User: Which surface does this 69-residue minibinder cover? Its target is an aminotransferase class I/class II large domain-containing protein from a Planctomycetota bacterium.

Target sequence: MTQNPVTFAQFAAVAALKDNSGAVEKMRVEFEKRGKIMAKQLNAIDGIKCPEPTGAFYAFPDVSAHYGRTIGNTAINGSMDFAKAILEQANVALVPGEPFGCPNNVRLSFACSPEQIEKGADRIKKWLA

Starting binder: SSAAFRREFIRKQLEAFKEALANGEPFVFLDDGPVDEANIDFMEQFLNGELTEEELEQRMLERAIESLQ

The predicted pose of the binder on its target:
């Protein structure tokens, strides 16, 4: 994992330099809300366990219940297989956890619109069905 | 986690996005922000060596924050 907690601090610093205080407060409230939305929607998908995000832009669902499956024509035996297959078959871009030492997890950003969060979660659910 | 892996993954993401955009198909990024032409430009600048990975991430995340305004 490259510098995810530092990245949020960098965003807050940039926003504060461009605005007095309203944007920073909106950002804190909105990202807490989006993180809870993403975790709730991911946890509703069979075989996914997603802890509530702890203040970064990212959720880290455990997707390892799906390892051992073949989806489409791709065998899924790890997070890299999972990430490649879903990108190619469902047009969802997410980051595999294996390169960070987290082989059971993938990384998803909720630094996007609520509509994109909902569409992404639904697409993941349908792809895994 | 190697820089080579991350660069190749970004390249694959960019290719998939450009194809989806050209075909009018919806595409969802759940990595670092909204799917649009500005983020394509940043990803291409990264792949061409004009941006570092940190600069790419910063630019995309800044746009995600601005979309909250």
């Amino acid at each position: 994992m490259t510098q995810n907690p530092v990245t949020f601090a960098q965003f807050a610093a940039v926003a504060a330099l461009k605005d007095n205080s309203g944007a920073v407060e909106k950002m804190r409230v909105e990202f807490e809300k989006r993180g809870k939305i993403m975790a709730k929607q991911l946890n509703a998908i069979d075989g996914i366990k997603c802890p509530e995000p702890t203040g970064a832009f990212y959720a880290f669902p455990d997707v390892s219940a799906h390892y051992g499956r073949t989806i489409g024509n791709t065998a899924i035996n790890g997070s890299m297989d999972f990430a490649k297959a879903i990108l190619e078959q469902a047009n969802v871009a997410l980051v595999p956890g294996e390169p960070f030492g987290c082989p059971n997890n993938v990384r998803l950003s909720f630094a996007c619109s609520p509509e994109q969060i909902e569409k992404g979660a639904d697409r993941i659910k349908k792809w895994l069905a | 986690s190697s820089a080579a892996f991350r660069r190749e993954f970004i390249r694959k993401q960019l290719e998939a996005f450009k194809e989806a955009l050209a075909n009018g198909e919806p595409f969802v990024f759940l990595d670092d922000g909204p799917v649009d032409e500005a983020n394509i430009d940043f990803m291409e600048q990264f792949l061409n060596g004009e941006l570092t990975e940190e600069e790419l991430e910063q630019r995309m995340l800044e746009r995600a924050i601005e979309s909250l305004q």

Expert: It covers a largely hydrophobic spread of helices and loops. The binder's first helix lies by target Met80 and Pro96, a loop hydrogen-bonds to the backbone around target Ala93, and its third helix meets target Phe11 and Phe31. All structures and binding outcomes here are computed, not measured.

User: Each round mutates the best design so far. Would dropping p.Phe27Ile with p.Leu30Ile mean missing a better binder?

Expert: No, predicted binding declines. Binder Phe27 starts against target Leu87, Asn91 and Ala93, and binder Leu30 against target Val92, Leu108 and Gly120. Isoleucine branches near the backbone and may fit poorly, but the variant's placement is too uncertain to tell.

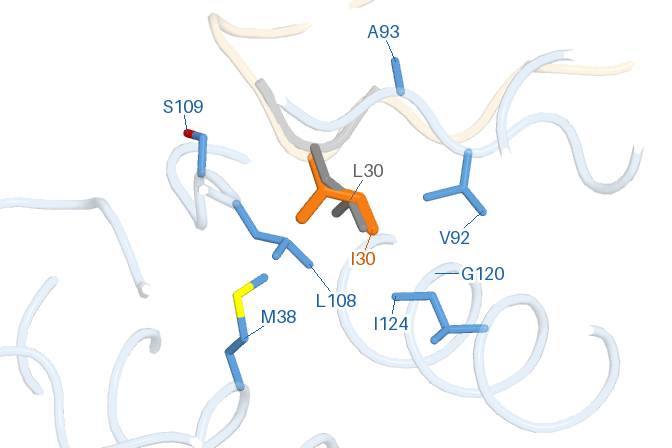
The p.Leu30Ile site near target Val92 and Leu108, with the old side chain gray, the new orange and target residues blue. In every panel, a dashed line is a polar contact in that particular model; only those that persist from model to model count as bonds in the text.

User: Is p.Phe27Met with p.Gly33Ala favourable?

Expert: No, it is predicted to be unfavourable. The binder's loop gives up an aromatic ring and a flexible glycine that grazes target Ala111. With no reliable pose, the cause stays open.

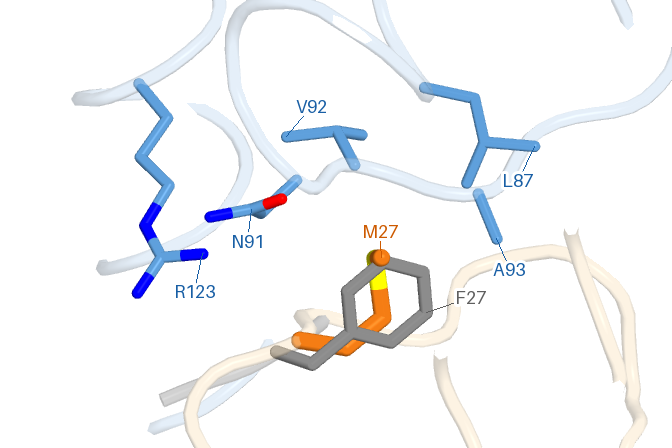
The p.Phe27Met site near target Leu87, Asn91 and Ala93.

User: How does p.Phe9Trp with p.Phe29Ile stack up against the best design so far?

Expert: Roughly level in the predictions, so neither is kept. In the first helix, tryptophan retains target Ala83 and Pro96 and trades Leu94 for Lys84 and Leu87, suggesting room for a large ring. Binder Ile29 only brushes target Ala93, where phenylalanine packs.

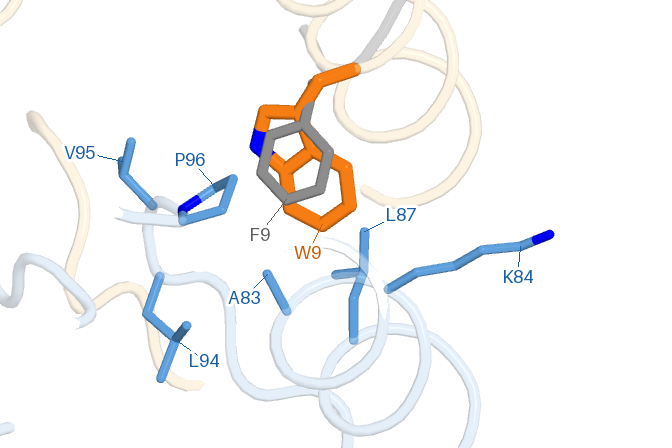
The p.Phe9Trp site near target Ala83, Lys84, Leu87 and Pro96.

User: Does combining p.Phe9Tyr, p.Phe27Met and p.Leu61Met make it bind more or less avidly?

Expert: About equally, by prediction, and nothing carries forward. Binder Leu61 originally rests on target Thr7, Phe11 and Phe57. The variant cannot be placed confidently, so the tie is weak evidence of tolerance.

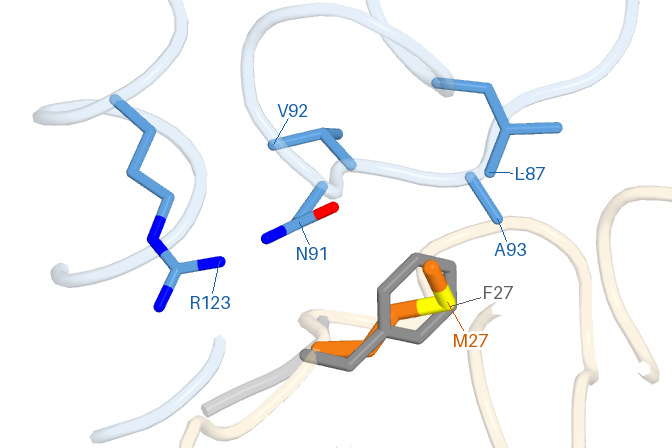
The p.Phe27Met site beside target Leu87, Val92 and Ala93.

User: Would I lose a better binder by dropping p.Phe27Lys with p.Leu68Met?

Expert: No, modelled binding falls. Lysine brings charge to a position facing greasy target Leu87, while methionine replaces a third-helix leucine lying on target Met27 and Phe31. Either could matter, and the pose is again uncertain.

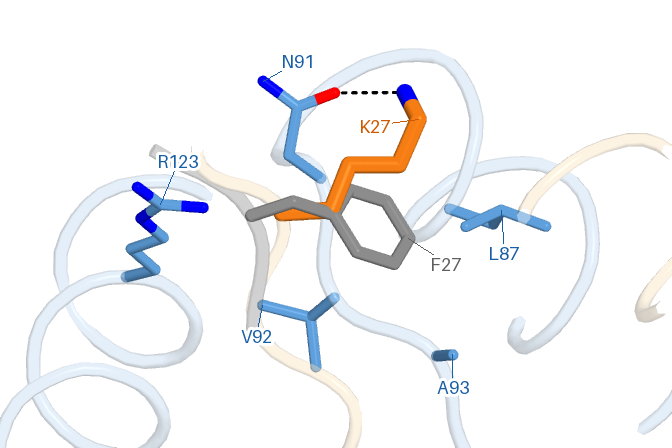
The p.Phe27Lys site near target Leu87, Asn91 and Arg123.

User: Is p.Ser2Ala with p.Phe5Gln a favourable change?

Expert: Yes, the prediction is favourable, and both are kept. Binder position 5 leaves target Met80 and Pro96, and both new residues lightly touch target Pro99. Binder Arg6, Phe9 and Gln13 gain target Val95, Lys84 and Leu87 respectively, so the first helix may be settling differently.

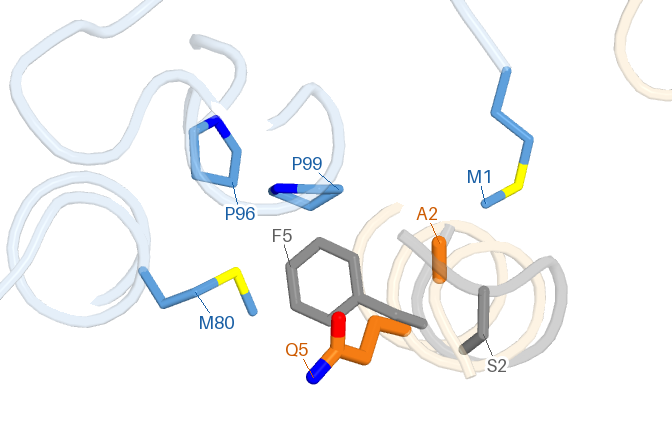
The p.Phe5Gln and p.Ser2Ala sites near target Met80, Pro96 and Pro99.

User: Where does p.Phe9Met with p.Asp31Ala stand against that design?

Expert: Ahead of it in predicted binding, so both carry forward. Binder Met9 keeps target Ala83 and Pro96. Binder position 31 gives up a salt bridge to target Arg107, but alanine nestles against target Ala93 and Leu94 and forms a backbone hydrogen bond with Ala93. That closer fit may outweigh the lost charge pair.

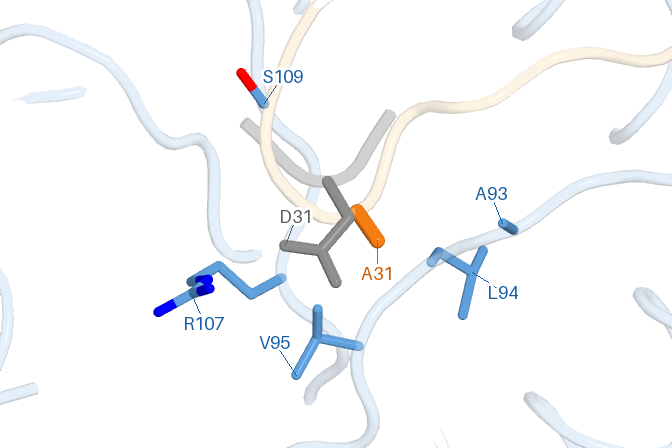
The p.Asp31Ala site near target Ala93, Leu94 and Arg107.

User: Do p.Arg6Phe, p.Glu54Gln and p.Leu68Ile together bind more or less avidly?

Expert: Less avidly, the model predicts. Binder Arg6 packs against target Pro99 and Phe100 despite the like charge of target Arg107 nearby, whereas phenylalanine just skims Phe100. Binder Ile68 loses target Met27, and binder Gln54 gains target Pro5. Reduced packing may explain the decline.

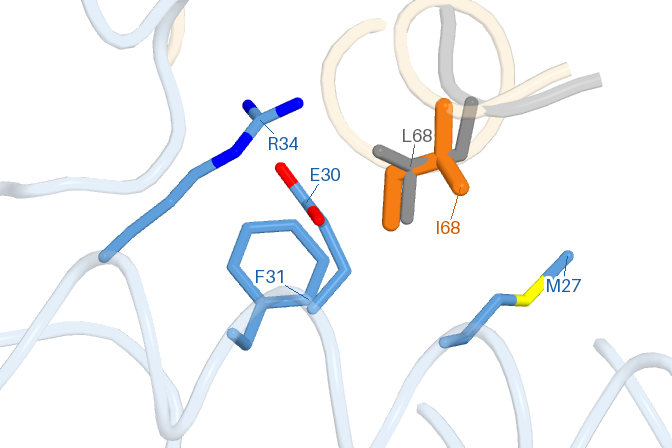
The p.Leu68Ile site near target Met27, Glu30 and Phe31.

User: I'm tempted to drop p.Ala2Met with p.Glu25Asp and p.Gln58Ala. Would I miss anything?

Expert: No, binding is predicted to weaken. Binder Met2 adds target Met80 and Glu98, but binder Asp25 no longer grazes target Asn91, and neighbouring binder Pro26 loses its backbone hydrogen bond there. Binder position 58 has no steady contact either way. A looser loop may cost more than the methionine adds.

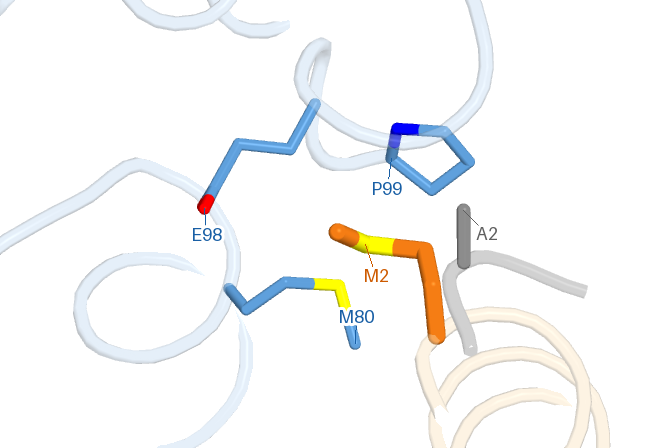
The p.Ala2Met site near target Met80, Glu98 and Pro99, with the old binder laid onto the new pose.

User: Are p.Gln13Leu, p.Phe29Asn and p.Leu68Gln favourable together?

Expert: No, they are strongly unfavourable in the model. Binder Gln13 packs against target Leu87 and Ala93 and hydrogen-bonds to the target's Leu94 backbone; leucine does none of this. Binder Asn29 hardly reaches target Ala93, and binder Gln68 leaves target Met27 while hydrogen-bonding to target Arg34. The blame cannot be divided.

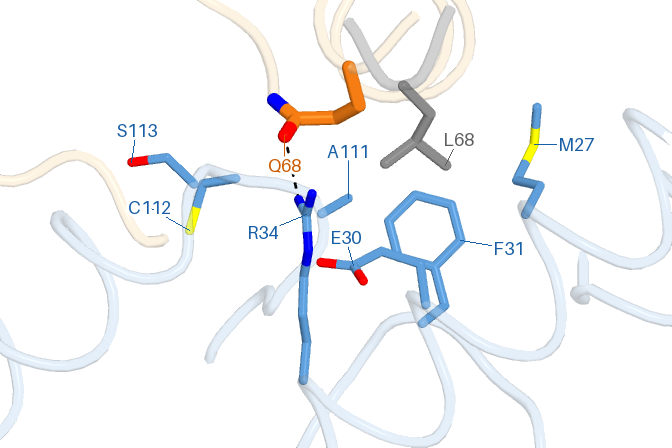
The p.Leu68Gln site near target Met27, Phe31, Arg34 and Cys112.

User: How does p.Gln13Ile with p.Phe29Met compare?

Expert: It is predicted to be roughly level, and is not kept. Binder Ile13 loses the hydrogen bond but holds target Leu87 and Ala93, while binder Met29 makes only glancing contact. Packing at position 13 may therefore matter more than that bond.

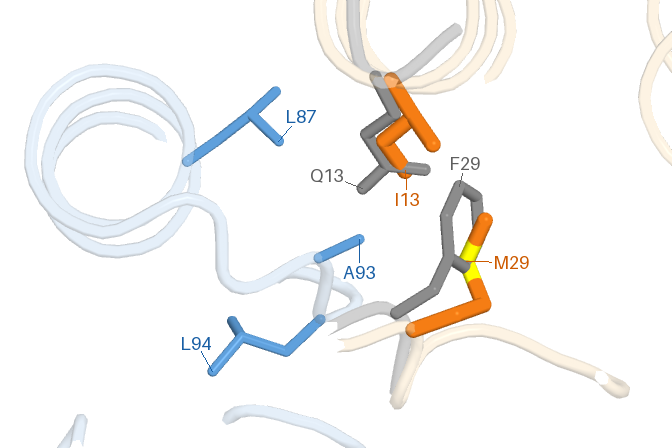
The p.Gln13Ile and p.Phe29Met sites near target Leu87, Ala93 and Leu94.

User: Does p.Lys12Leu with p.Glu19Lys bind more or less avidly?

Expert: More avidly, according to the prediction, and both stay. Binder Lys12 sits close to the like charge of target Lys84; leucine packs against that residue instead, plausibly relieving repulsion. Binder position 19 makes no steady contact before or after, and its share is unknown.

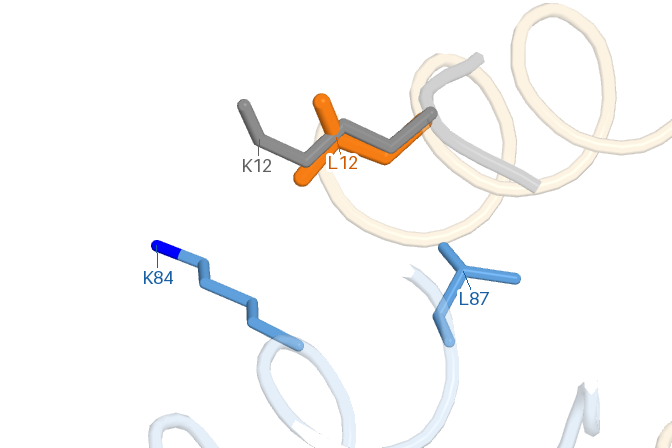
The p.Lys12Leu site near target Lys84 and Leu87.

User: Would dropping p.Phe17Met, p.Phe29Gln and p.Asp32Gly mean missing a better binder?

Expert: Yes, keep all three, as predicted binding improves. Binder Gly32 surrenders a salt bridge to target Arg107, binder Gln29 has less contact with target Ala93, and binder position 17 stays off the interface. However, binder Val28 gains target Val92 and Arg123, and binder Ala31 regains target Leu94. Glycine may let the loop reseat, though other loop contacts disappear.

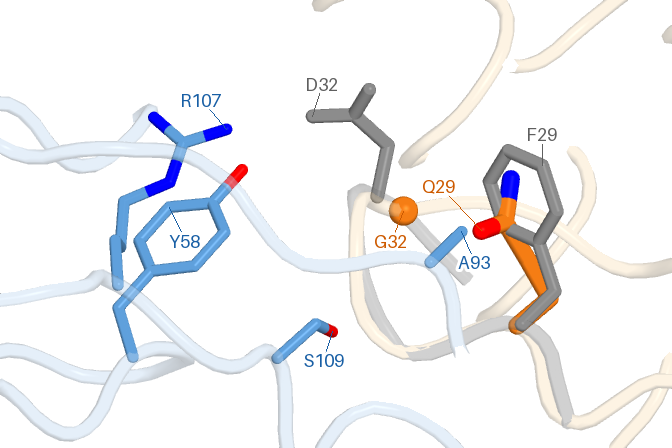
The p.Asp32Gly and p.Phe29Gln sites near target Ala93, Arg107 and Ser109.

User: Is p.Leu12Val with p.Gln29Leu favourable?

Expert: No, the computed effect is unfavourable. The shorter binder Val12 contacts target Leu87 instead of Lys84, and binder Leu29 still only brushes the target. Binder Ala31 also stops packing against target Ala93 and Leu94, which may contribute.

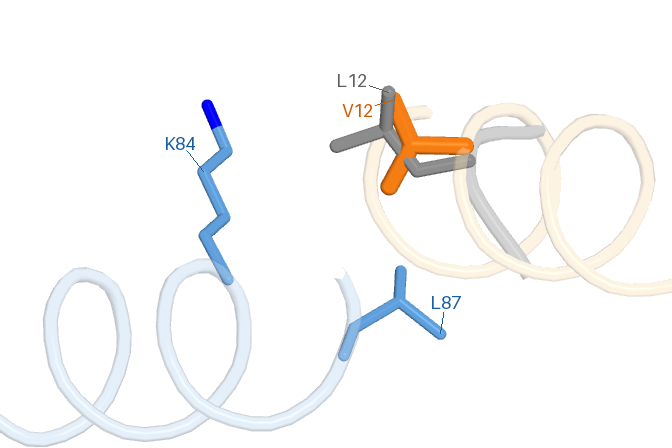
The p.Leu12Val site near target Lys84 and Leu87.

User: How does p.Ala31Asp with p.Ile65Glu stack up?

Expert: Far behind in predicted binding. Binder Asp31 restores the salt bridge to target Arg107 but loses the backbone bond to target Ala93. Binder Ile65 lies among target Phe11, Phe31 and Phe57; glutamate keeps only Phe11 of these and adds target Met27. Charge in such greasy surroundings is probably costly, though neither mutation is isolated.

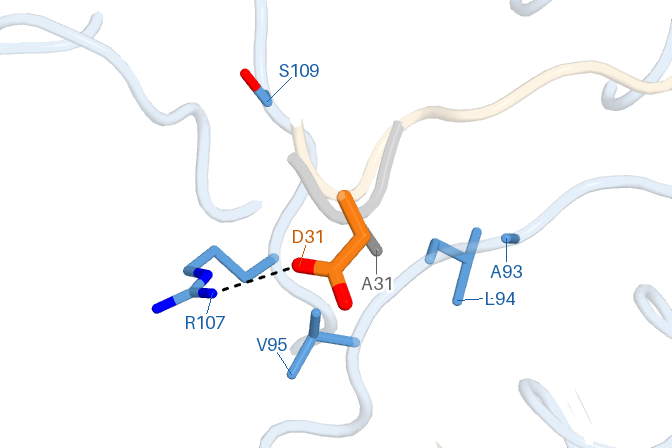
The p.Ala31Asp site near target Ala93, Val95 and Arg107.

User: Do p.Ile40Val, p.Gln58Arg and p.Met60Ser bind more or less avidly?

Expert: Equally avidly, as modelled, so the best design so far stands. Binder positions 40 and 60 have no steady target contact, and position 58 loses its packing against target Val6, apparently at little cost.

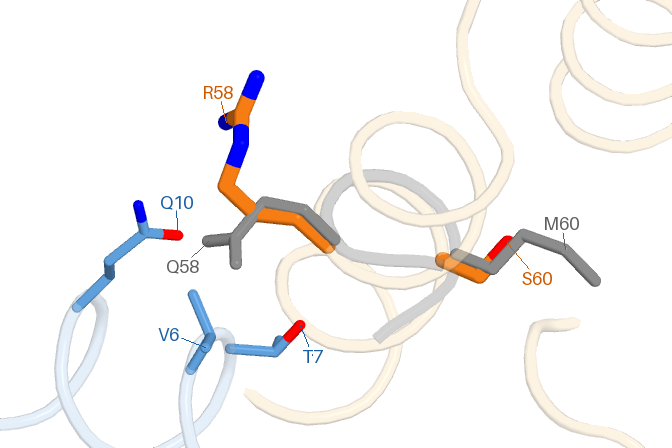
The p.Gln58Arg and p.Met60Ser sites near target Val6, Thr7 and Gln10.

User: Would I miss a better binder by dropping p.Met9Tyr with p.Gln29Phe?

Expert: No, predicted binding falls sharply. Binder Tyr9 leaves target Ala83 and Lys84 for Val95, keeping Pro96. Binder Phe29 packs against target Ala93 again, while binder Ala31 loses its packing. Earlier designs accommodate rings at both positions, so bulk alone is an unlikely explanation.

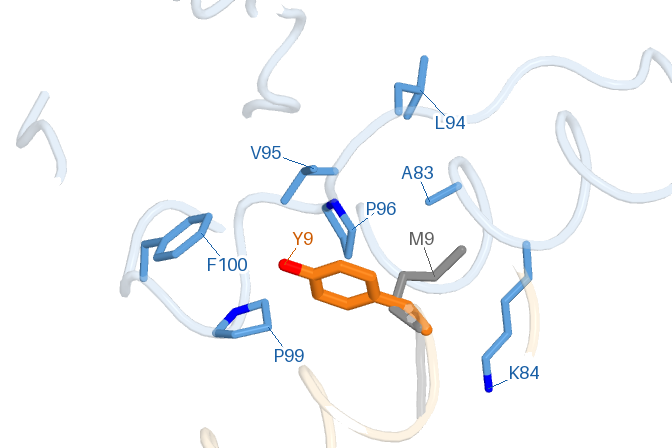
The p.Met9Tyr site near target Ala83, Lys84, Val95 and Pro96.

User: Is p.Ala20Leu with p.Glu57Asp favourable?

Expert: No, it is predicted to be very unfavourable. Binder Glu57, in the third helix, forms a salt bridge with target Arg107 that the shorter aspartate apparently cannot reach. Binder Leu20 also loses alanine's slight contact with target Asn91, so both remain suspects.

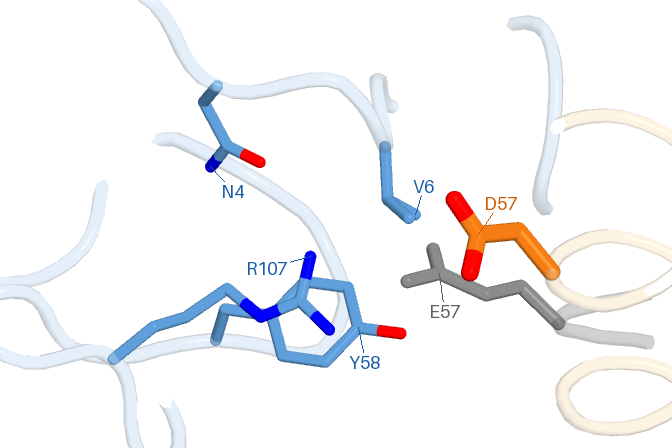
The p.Glu57Asp site near target Val6, Tyr58 and Arg107.

User: Which design is best overall, and what does this target want?

Expert: The round 13 design, with far better predicted binding than the start and a confidently modelled interface. It carries p.Ser2Ala, p.Phe5Gln, p.Phe9Met, p.Lys12Leu, p.Phe17Met, p.Glu19Lys, p.Phe29Gln, p.Asp31Ala and p.Asp32Gly.

Final binder: SAAAQRREMIRLQLEAMKKALANGEPFVQLAGGPVDEANIDFMEQFLNGELTEEELEQRMLERAIESLQ

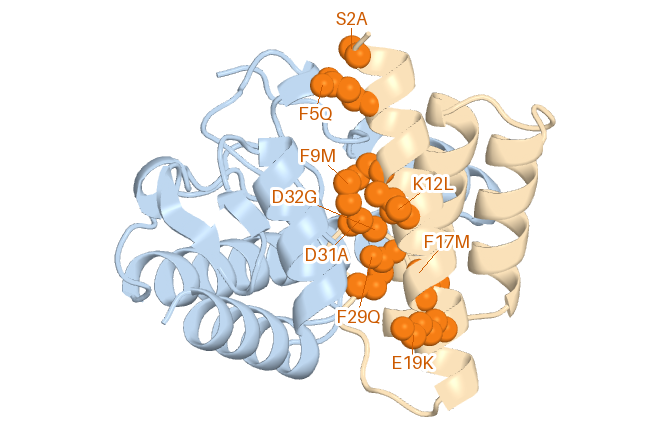
The final complex, with the target pale blue, the binder pale orange and side chains that differ from the start as orange spheres.

The predictions favour a binder loop whose backbone pairs with target Asn91, Ala93 and Ser109, with hydrophobic Phe27, Val28 and Leu30 followed by small, uncharged Ala31 and Gly32. In the binder's first helix, they favour Met9 against target Ala83 and Pro96, Leu12 against target Lys84, and a side chain at 13 that packs against target Leu87. In its third helix, they favour hydrophobic Leu61, Ile65 and Leu68 on the target's phenylalanines, and Glu57 reaching target Arg107.

Because the mutations come in groups, the cautions are inferences: avoid replacing binder Phe27, shortening binder Glu57, putting positive charge beside target Lys84 or acid at binder position 65, and trading the loop's backbone pairing for a salt bridge.